The target is 8-oxo-dGTP diphosphatase from Nocardiopsaceae.

Target sequence: MTIPPNQEDGSGPTTAAAAIVPGPDWTLTFVLRNRGVHSGHWLLPRGDLAPEESAEQAARRHAAWQAGVRTGALAPTGIYEIRGHDDGQPYQVRLHVYRALRQCPTGELEHDTAGEAGVAELRQAHPHQVLPHPADMRVLNDAGLADYDPDLVGRLLAADGAVLTRVDRNE

Starting binder sequence: SRRRRRRRRRIARNLRYLPIIIEEFERAQGNPPGSSPEVFESLLSLIEAVIPQIVRAIAALRQ

Co-folded model of the target and the binder:
Amino acid sequence: MTIPPNQEDGSGPTTAAAAIVPGPDWTLTFVLRNRGVHSGHWLLPRGDLAPEESAEQAARRHAAWQAGVRTGALAPTGIYEIRGHDDGQPYQVRLHVYRALRQCPTGELEHDTAGEAGVAELRQAHPHQVLPHPADMRVLNDAGLADYDPDLVGRLLAADGAVLTRVDRNE
Amino acid sequence: SRRRRRRRRRIARNLRYLPIIIEEFERAQGNPPGSSPEVFESLLSLIEAVIPQIVRAIAALRQ
Repeated sequence: MTIPPNQEDGSGPTTAAAAIVPGPDWTLTFVLRNRGVHSGHWLLPRGDLAPEESAEQAARRHAAWQAGVRTGALAPTGIYEIRGHDDGQPYQVRLHVYRALRQCPTGELEHDTAGEAGVAELRQAHPHQVLPHPADMRVLNDAGLADYDPDLVGRLLAADGAVLTRVDRNE
Repeated sequence: SRRRRRRRRRIARNLRYLPIIIEEFERAQGNPPGSSPEVFESLLSLIEAVIPQIVRAIAALRQ
């Protein structure tokens, strides 16, 4: 299987990959999306898998294209199911998350300056210097890279109408 | 314009989230035995991060 199953009727989950990319001075790399799921939020770089692409390859590619970073080695940090509504339309995403094992300053690669990836802004900032989408706040907490209040994250998820479930943990 | 619409959407989101962050901050102050110092500091930092973003976004709308 190399193509997301929702092509047939648009009802199945999509598979996407995200990259947690450290920058200098204890920063992480965030992009501000201007369209798509969770538009208007600061998010970890991410996107759908291409045909025959692994989730790790997708995470690396999206980090490169959206943030201009060369990540090097990646380690998995979790797999999540995210569902909710975007402009009244239901969505369901299975998100594979990876962390870069080194600091990756921006500017090593050219990135999408034309905004074709739906990225309006790029920042390397400390986790508490921006307000990420609450799903990404929990992803960062789980990876040990942020310490957002879990009760706050839960309330922000509820206010956003998003449900986040970690699905890669065994019994 | 699309740029203005995007800025209004960001302002609306932050205005929706900020009261929740403030309530959690007030709750942490009113219930200190159940709150760690890291939680209090984190919530304060988020409040301090959000306010300037709203101010900058409003200023940008006025151009």

Every structure and binding effect described here is predicted by computation, not measured.

Problem. Binder I20, in the first helix, rests against target R155 and L156. State how the I20→A substitution alters the interaction.

Solution. The predicted interaction is greatly diminished, and no reliable binding pose emerges. Alanine is probably too small to cover this patch. The starting binder remains the best design so far, and each design builds on that best until another surpasses it.

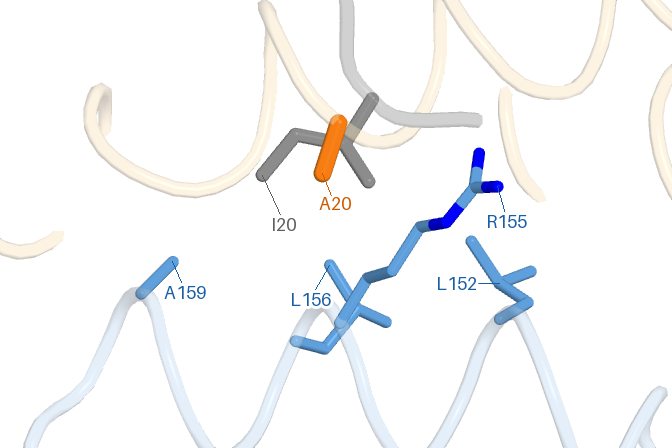
I20→A is shown with the old side chain gray, the new one orange, and target L152, R155, L156 and A159 blue. Only one of the repeated predictions is pictured each time, with dashes for its possible hydrogen bonds; the description keeps to bonds found in a majority of the models.

Problem. Binder I20 meets target R155 and L156, E38 grazes target D147, and S45 touches target H128. Say what I20→R, E38→R and S45→G do to the interaction.

Solution. They loosen the modelled interaction severely, leaving the binder's placement uncertain. Arginine at 20 may repel target R155, and glycine may destabilize the second helix.

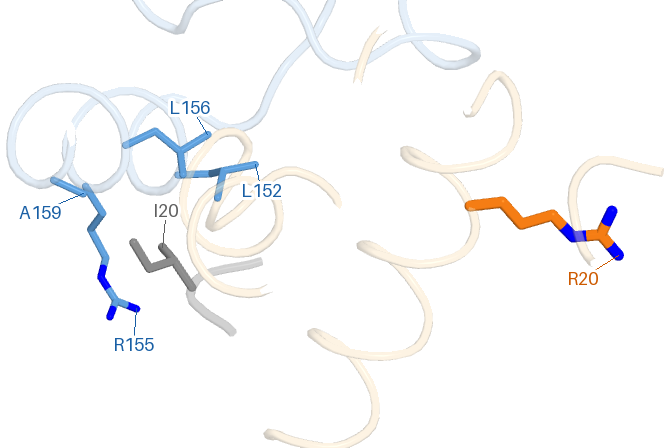
I20→R is overlaid on the earlier pose beside target R155 and L156.

Problem. Binder R10 contacts target L32 and G40, I21 contacts target L131 and L152, and E23 forms a salt bridge with target R155. After R10→K, I21→A and E23→M, how well does this binder bind?

Solution. It is predicted to bind far less well, with no dependable pose. Shrinking a hydrophobic contact and removing a charge pair could both contribute.

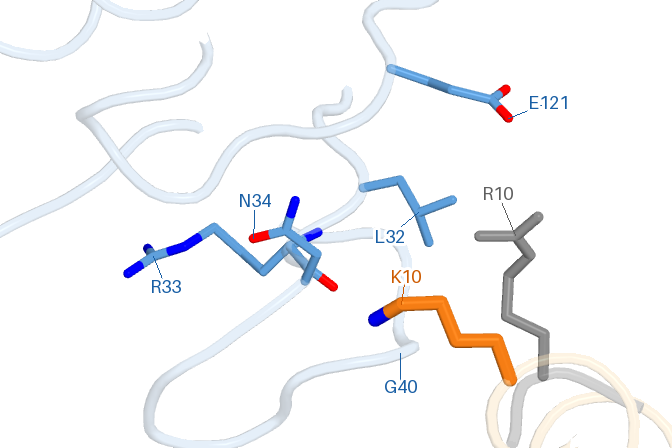
R10→K is overlaid on the earlier pose near target L32 and G40.

Problem. Binder R27 lies near the like-charged target R155, L46 meets target L131 and Y148, and A49 touches target Q129. Should I prioritize R27→Y, L46→M and A49→L when choosing binders to make?

Solution. No, deprioritize them; predicted binding falls steeply. The pose is unresolved, but larger or reshaped side chains on the second helix may fit poorly, outweighing any relief of repulsion.

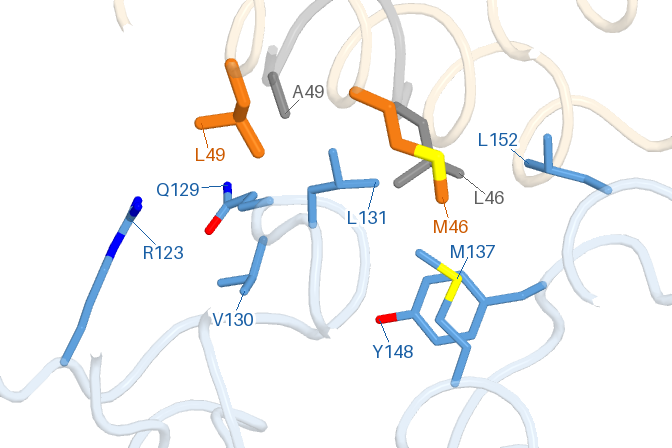
L46→M and A49→L appear with target Q129, L131 and Y148.

Problem. Binder I20 sits against target R155 and L156, A49 meets target Q129, and Q53 brushes target W42, V130 and L131. Frankly, are I20→L, A49→V and Q53→Y good or bad news for binding?

Solution. Bad news: computed binding suffers badly, and no convincing complex forms. Position 20 may need isoleucine's shape as well as its hydrophobicity, though added bulk at 49 or 53 could equally be responsible.

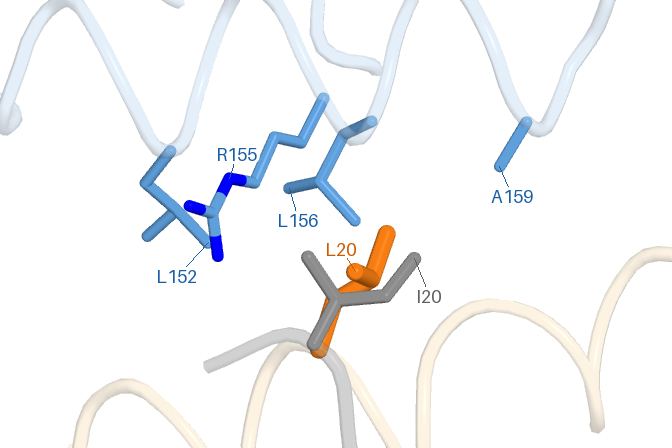
I20→L is drawn beside target R155 and L156.

Problem. Binder E24 touches target L152 and pairs with target R155, close to the like-charged target D149. Binder S42 hydrogen-bonds to target H128, and Q53 skims target W42, V130 and L131. State how E24→F, S42→N and Q53→M alter the interaction.

Solution. The predicted interaction is enhanced, and all three carry forward. F24 lies across target D149, D151, L152 and R155. N42 touches target H128 without the hydrogen bond, while M53 grazes target G40 and L131. Trading charge repulsion for a broad aromatic contact plausibly helps, although F24 is not tested alone.

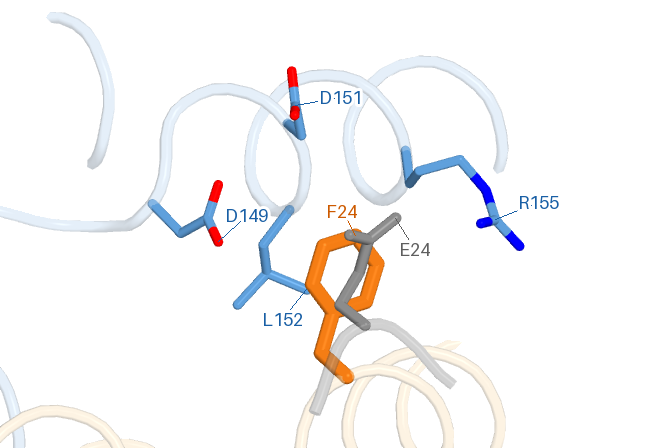
E24→F appears among target D149, D151, L152 and R155.

Problem. Binder R9 now forms a salt bridge with target D87, R13 hydrogen-bonds to target H41, and I21 touches target L131. Say what R9→L, R13→E and I21→V do to the interaction.

Solution. They loosen the predicted interaction and leave the pose in doubt. Leucine cannot keep the salt bridge and valine has less reach, either of which might explain the decline.

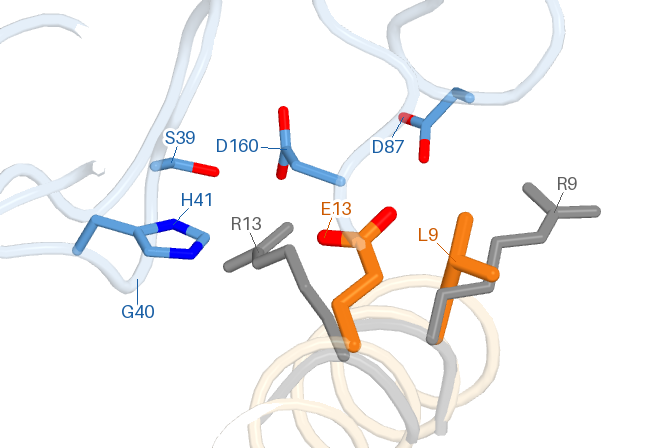
R13→E and R9→L are shown with target H41, D87 and D160.

Problem. Binder Y17 nestles among target H41, L131, L156 and A159, hydrogen-bonding to target D160. Binder I20 meets target R155 and L156, and M53 grazes target G40 and L131. After Y17→L, I20→V and M53→R, how well does this binder bind?

Solution. Much less well, by prediction, and without a trustworthy pose. Shrinking two neighbors on one helix face probably strips away central packing, though the new arginine may also matter.

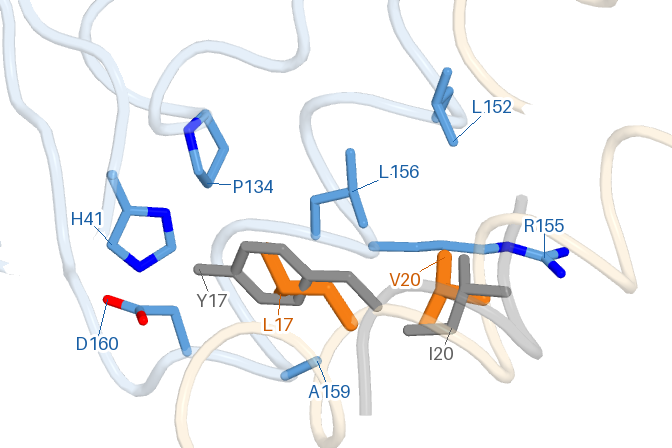
Y17→L and I20→V appear with target H41, R155, L156 and D160.

Problem. Binder R10 now makes only glancing contact with target S39 and G40. Should I prioritize R10→E?

Solution. Yes; predicted binding rises sharply, and E10 joins the best design so far. It settles against both target residues, hydrogen-bonding to S39 and the G40 backbone. These bonds likely help, as may placing a negative charge in the binder's arginine-rich first helix.

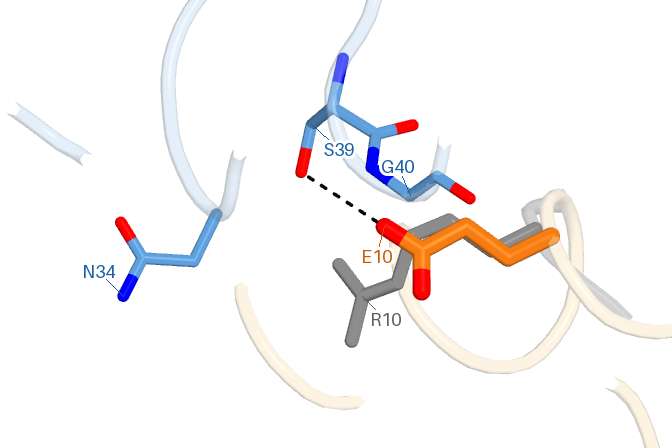
R10→E is drawn near target N34, S39 and G40.

Problem. Binder R5 pairs with target D87, and F24 covers target D149, D151, L152 and R155. Binder Y17 contacts target H41, L131, P134, L156 and A159 and hydrogen-bonds to target D160. Honestly, are R5→K, Y17→I and F24→D good or bad news?

Solution. Bad news: modelled binding suffers greatly. K5 holds no lasting contact, and I17 reaches only target L156. D24 touches target L152 and pairs with target R155, but sits near the negative target D149. Losing both rings probably hurts, although binder L46 gains contact with target Y148.

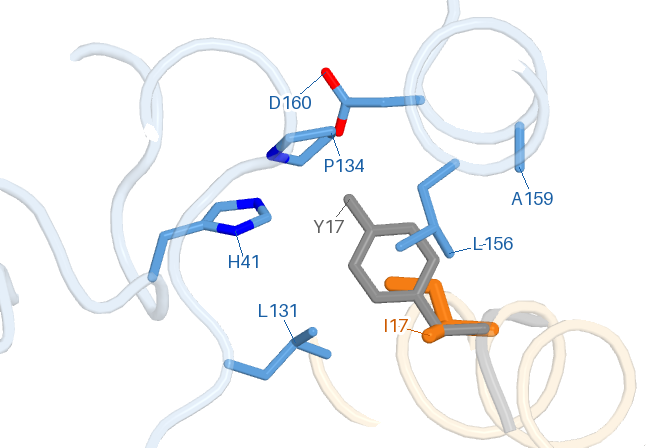
Y17→I appears among target H41, L131, P134, L156 and D160.

Problem. Binder R7, in the first helix, has no persistent target contact. State how R7→L alters the interaction.

Solution. The computed interaction is enhanced, and L7 is kept. It makes no steady contact either, but binder R6 gains a hydrogen bond to the backbone of target N34. The benefit seems indirect: leucine may steady the helix by thinning its crowded positive charges.

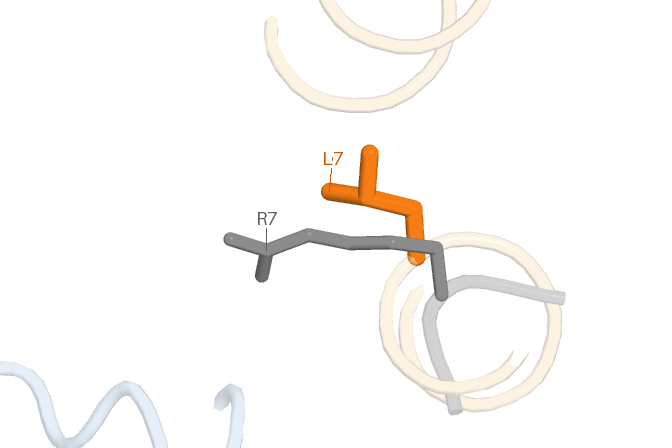
R7→L is shown with no target residue close enough to draw.

Problem. Binder E10 rests on target G40, while binder G34 in the loop and A60 in the second helix lack regular target contacts. Say what E10→R, G34→F and A60→K do to the interaction.

Solution. They loosen the predicted interaction. R10 still touches target G40 and the others remain unengaged, so contacts do not explain the loss. Undoing the favorable charge reversal at 10 is a likely cause.

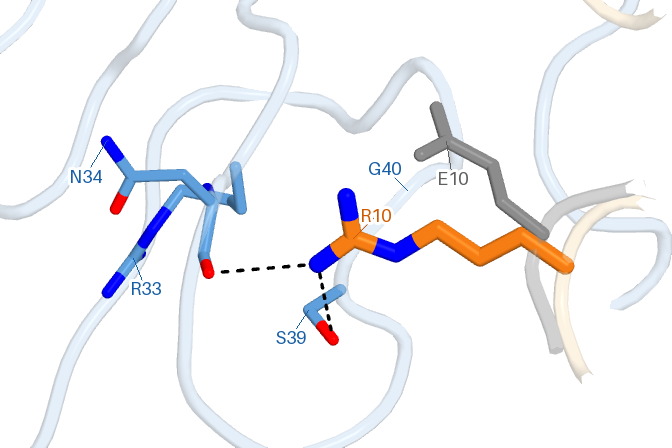
E10→R is drawn beside target R33, N34, S39 and G40.

Problem. Binder Y17 fills the space among target H41, L131, P134, L156 and A159 and hydrogen-bonds to target D160. After Y17→L alone, how well does this binder bind?

Solution. It is expected to bind less well. L17 retains only target L156, although binder L46 picks up target L131 and Y148. The site apparently rewards tyrosine's reach and hydroxyl beyond simple hydrophobicity.

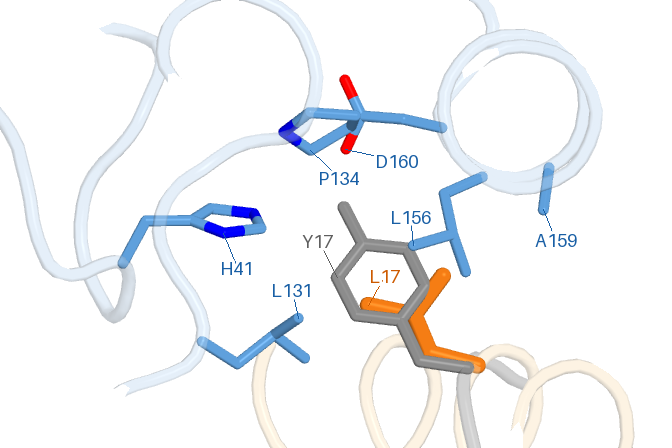
Y17→L appears with target H41, L131, P134, L156 and D160.

Problem. Binder S45 and L46 touch target H128, and A49 touches target V130. Should I prioritize S45→T, L46→A and A49→N?

Solution. No; predicted binding falls a long way. T45, A46 and N49 meet target Q129, L131 and V130, respectively, and binder N42 gains a hydrogen bond to target H128. However, binder I21 and V50 lose target L131, and M53 loses target W42. This suggests a shift that disrupts hydrophobic packing by both helices.

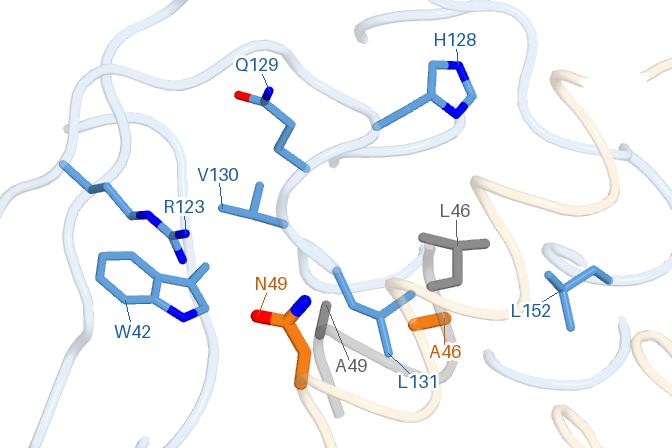
A49→N and L46→A are shown with target H128, V130 and L131.

Problem. Binder E10 contacts target G40, I20 contacts target R155 and L156, and N42 contacts target H128. Plainly, are E10→R, I20→T and N42→K good or bad news?

Solution. Bad news: computed binding suffers heavily, with no settled pose. Restoring R10 and putting a smaller, polar residue at 20 probably both hurt; the lysine's share is unclear.

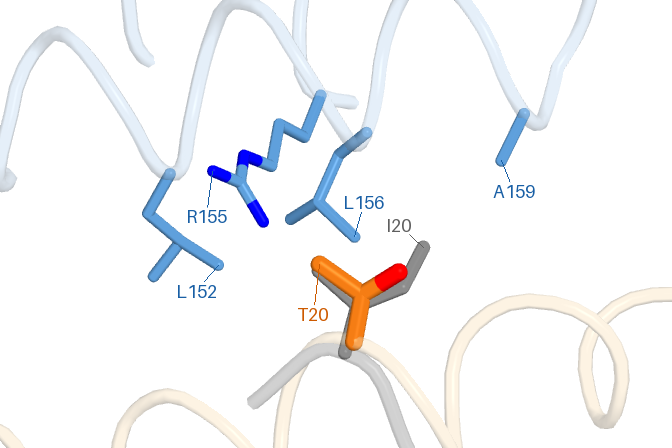
I20→T is drawn next to target R155 and L156.

Problem. Binder R5 forms a salt bridge with target D87, I21 leans on target L131, and L46 meets target H128. State how R5→E, I21→Q and L46→Q alter the interaction.

Solution. The predicted interaction is strongly diminished, and the binder cannot be placed reliably. Glutamate may repel target D87, while two polar glutamines likely weaken the hydrophobic face.

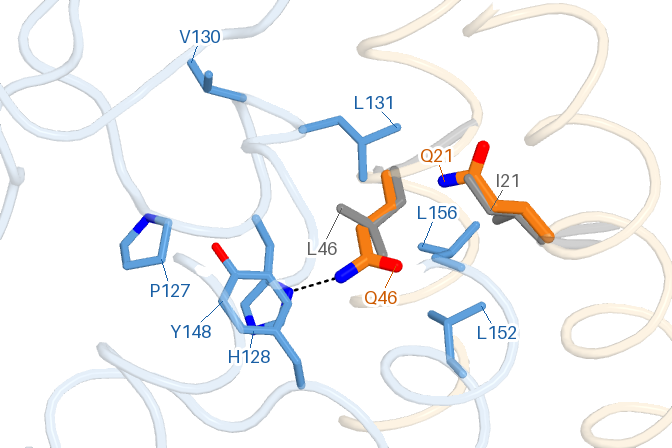
L46→Q and I21→Q appear near target H128, L131 and L152.

Problem. Binder A49 sits against target V130. Say what A49→Q does to the interaction.

Solution. It loosens the modelled interaction. Q49 touches target Q129 and V130 and hydrogen-bonds to target R123 and the Q129 backbone. Yet binder S45 loses target H128, and V50 loses target L131. The longer side chain may nudge the helix away, costing more than its new bonds repay.

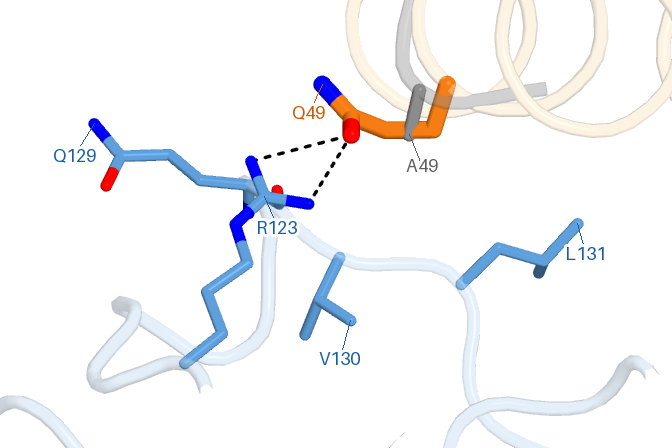
A49→Q is shown with target R123, Q129, V130 and L131.

Problem. Binder R13 hydrogen-bonds to target H41 and the backbone of target S39, R27 has no stable target contact, and S45 touches target H128. After R13→S, R27→E and S45→N, how well does this binder bind?

Solution. It is predicted to bind better, and all three are kept. S13 only brushes target G40 and H41, E27 stays unengaged, and N45 touches target H128. Binder R6 gains target G40 and hydrogen-bonds to target N34 through that residue's side chain instead of its backbone, while binder R2 approaches the like-charged target R35. The contacts give no clear explanation; reduced positive charge or a resettled first helix may help.

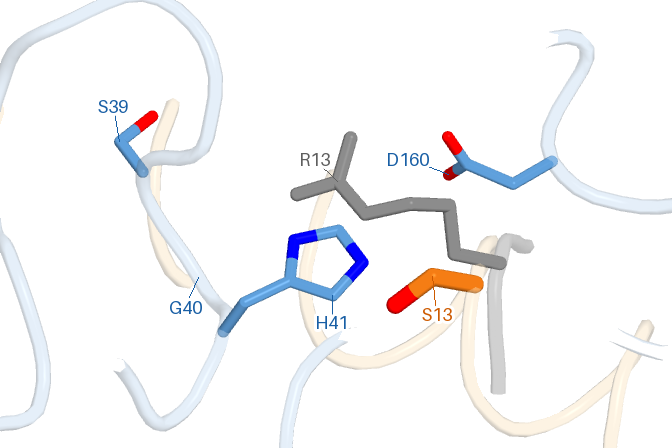
R13→S is drawn beside target S39, G40, H41 and D160.

The best design overall carries R7→L, R10→E, R13→S, E24→F, R27→E, S42→N, S45→N and Q53→M, and is predicted to bind far better than the start, with a confidently modelled interface.

Final sequence: SRRRRRLRREIASNLRYLPIIIEFFEEAQGNPPGSSPEVFENLLNLIEAVIPMIVRAIAALRQ

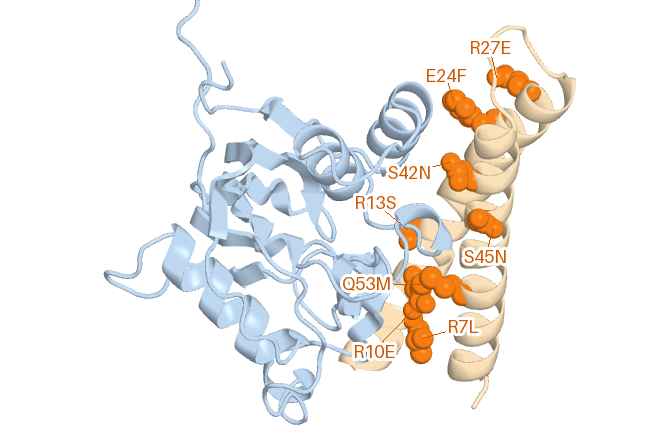
The final complex shows the target in pale blue and the binder in pale orange, with changed side chains as orange spheres.

Against this target, the predictions favor a first helix with tyrosine at 17 to reach target H41 and D160, isoleucines at 20 and 21 against target L156 and L131, and probably an aromatic ring at 24 over target L152. Charge pairs flank this center: binder E23 with target R155, and binder R5 and R9 with target D86 and D87. Glutamate at 10 and leucine at 7 each outperform arginine.

On the second helix, the favored design keeps hydrophobic L46 and V50 and a small A49 against the target loop from H128 to L131. The predictions discourage shrinking 17 or 20, making the hydrophobic face polar, enlarging 49, and buying hydrogen bonds at the expense of existing packing.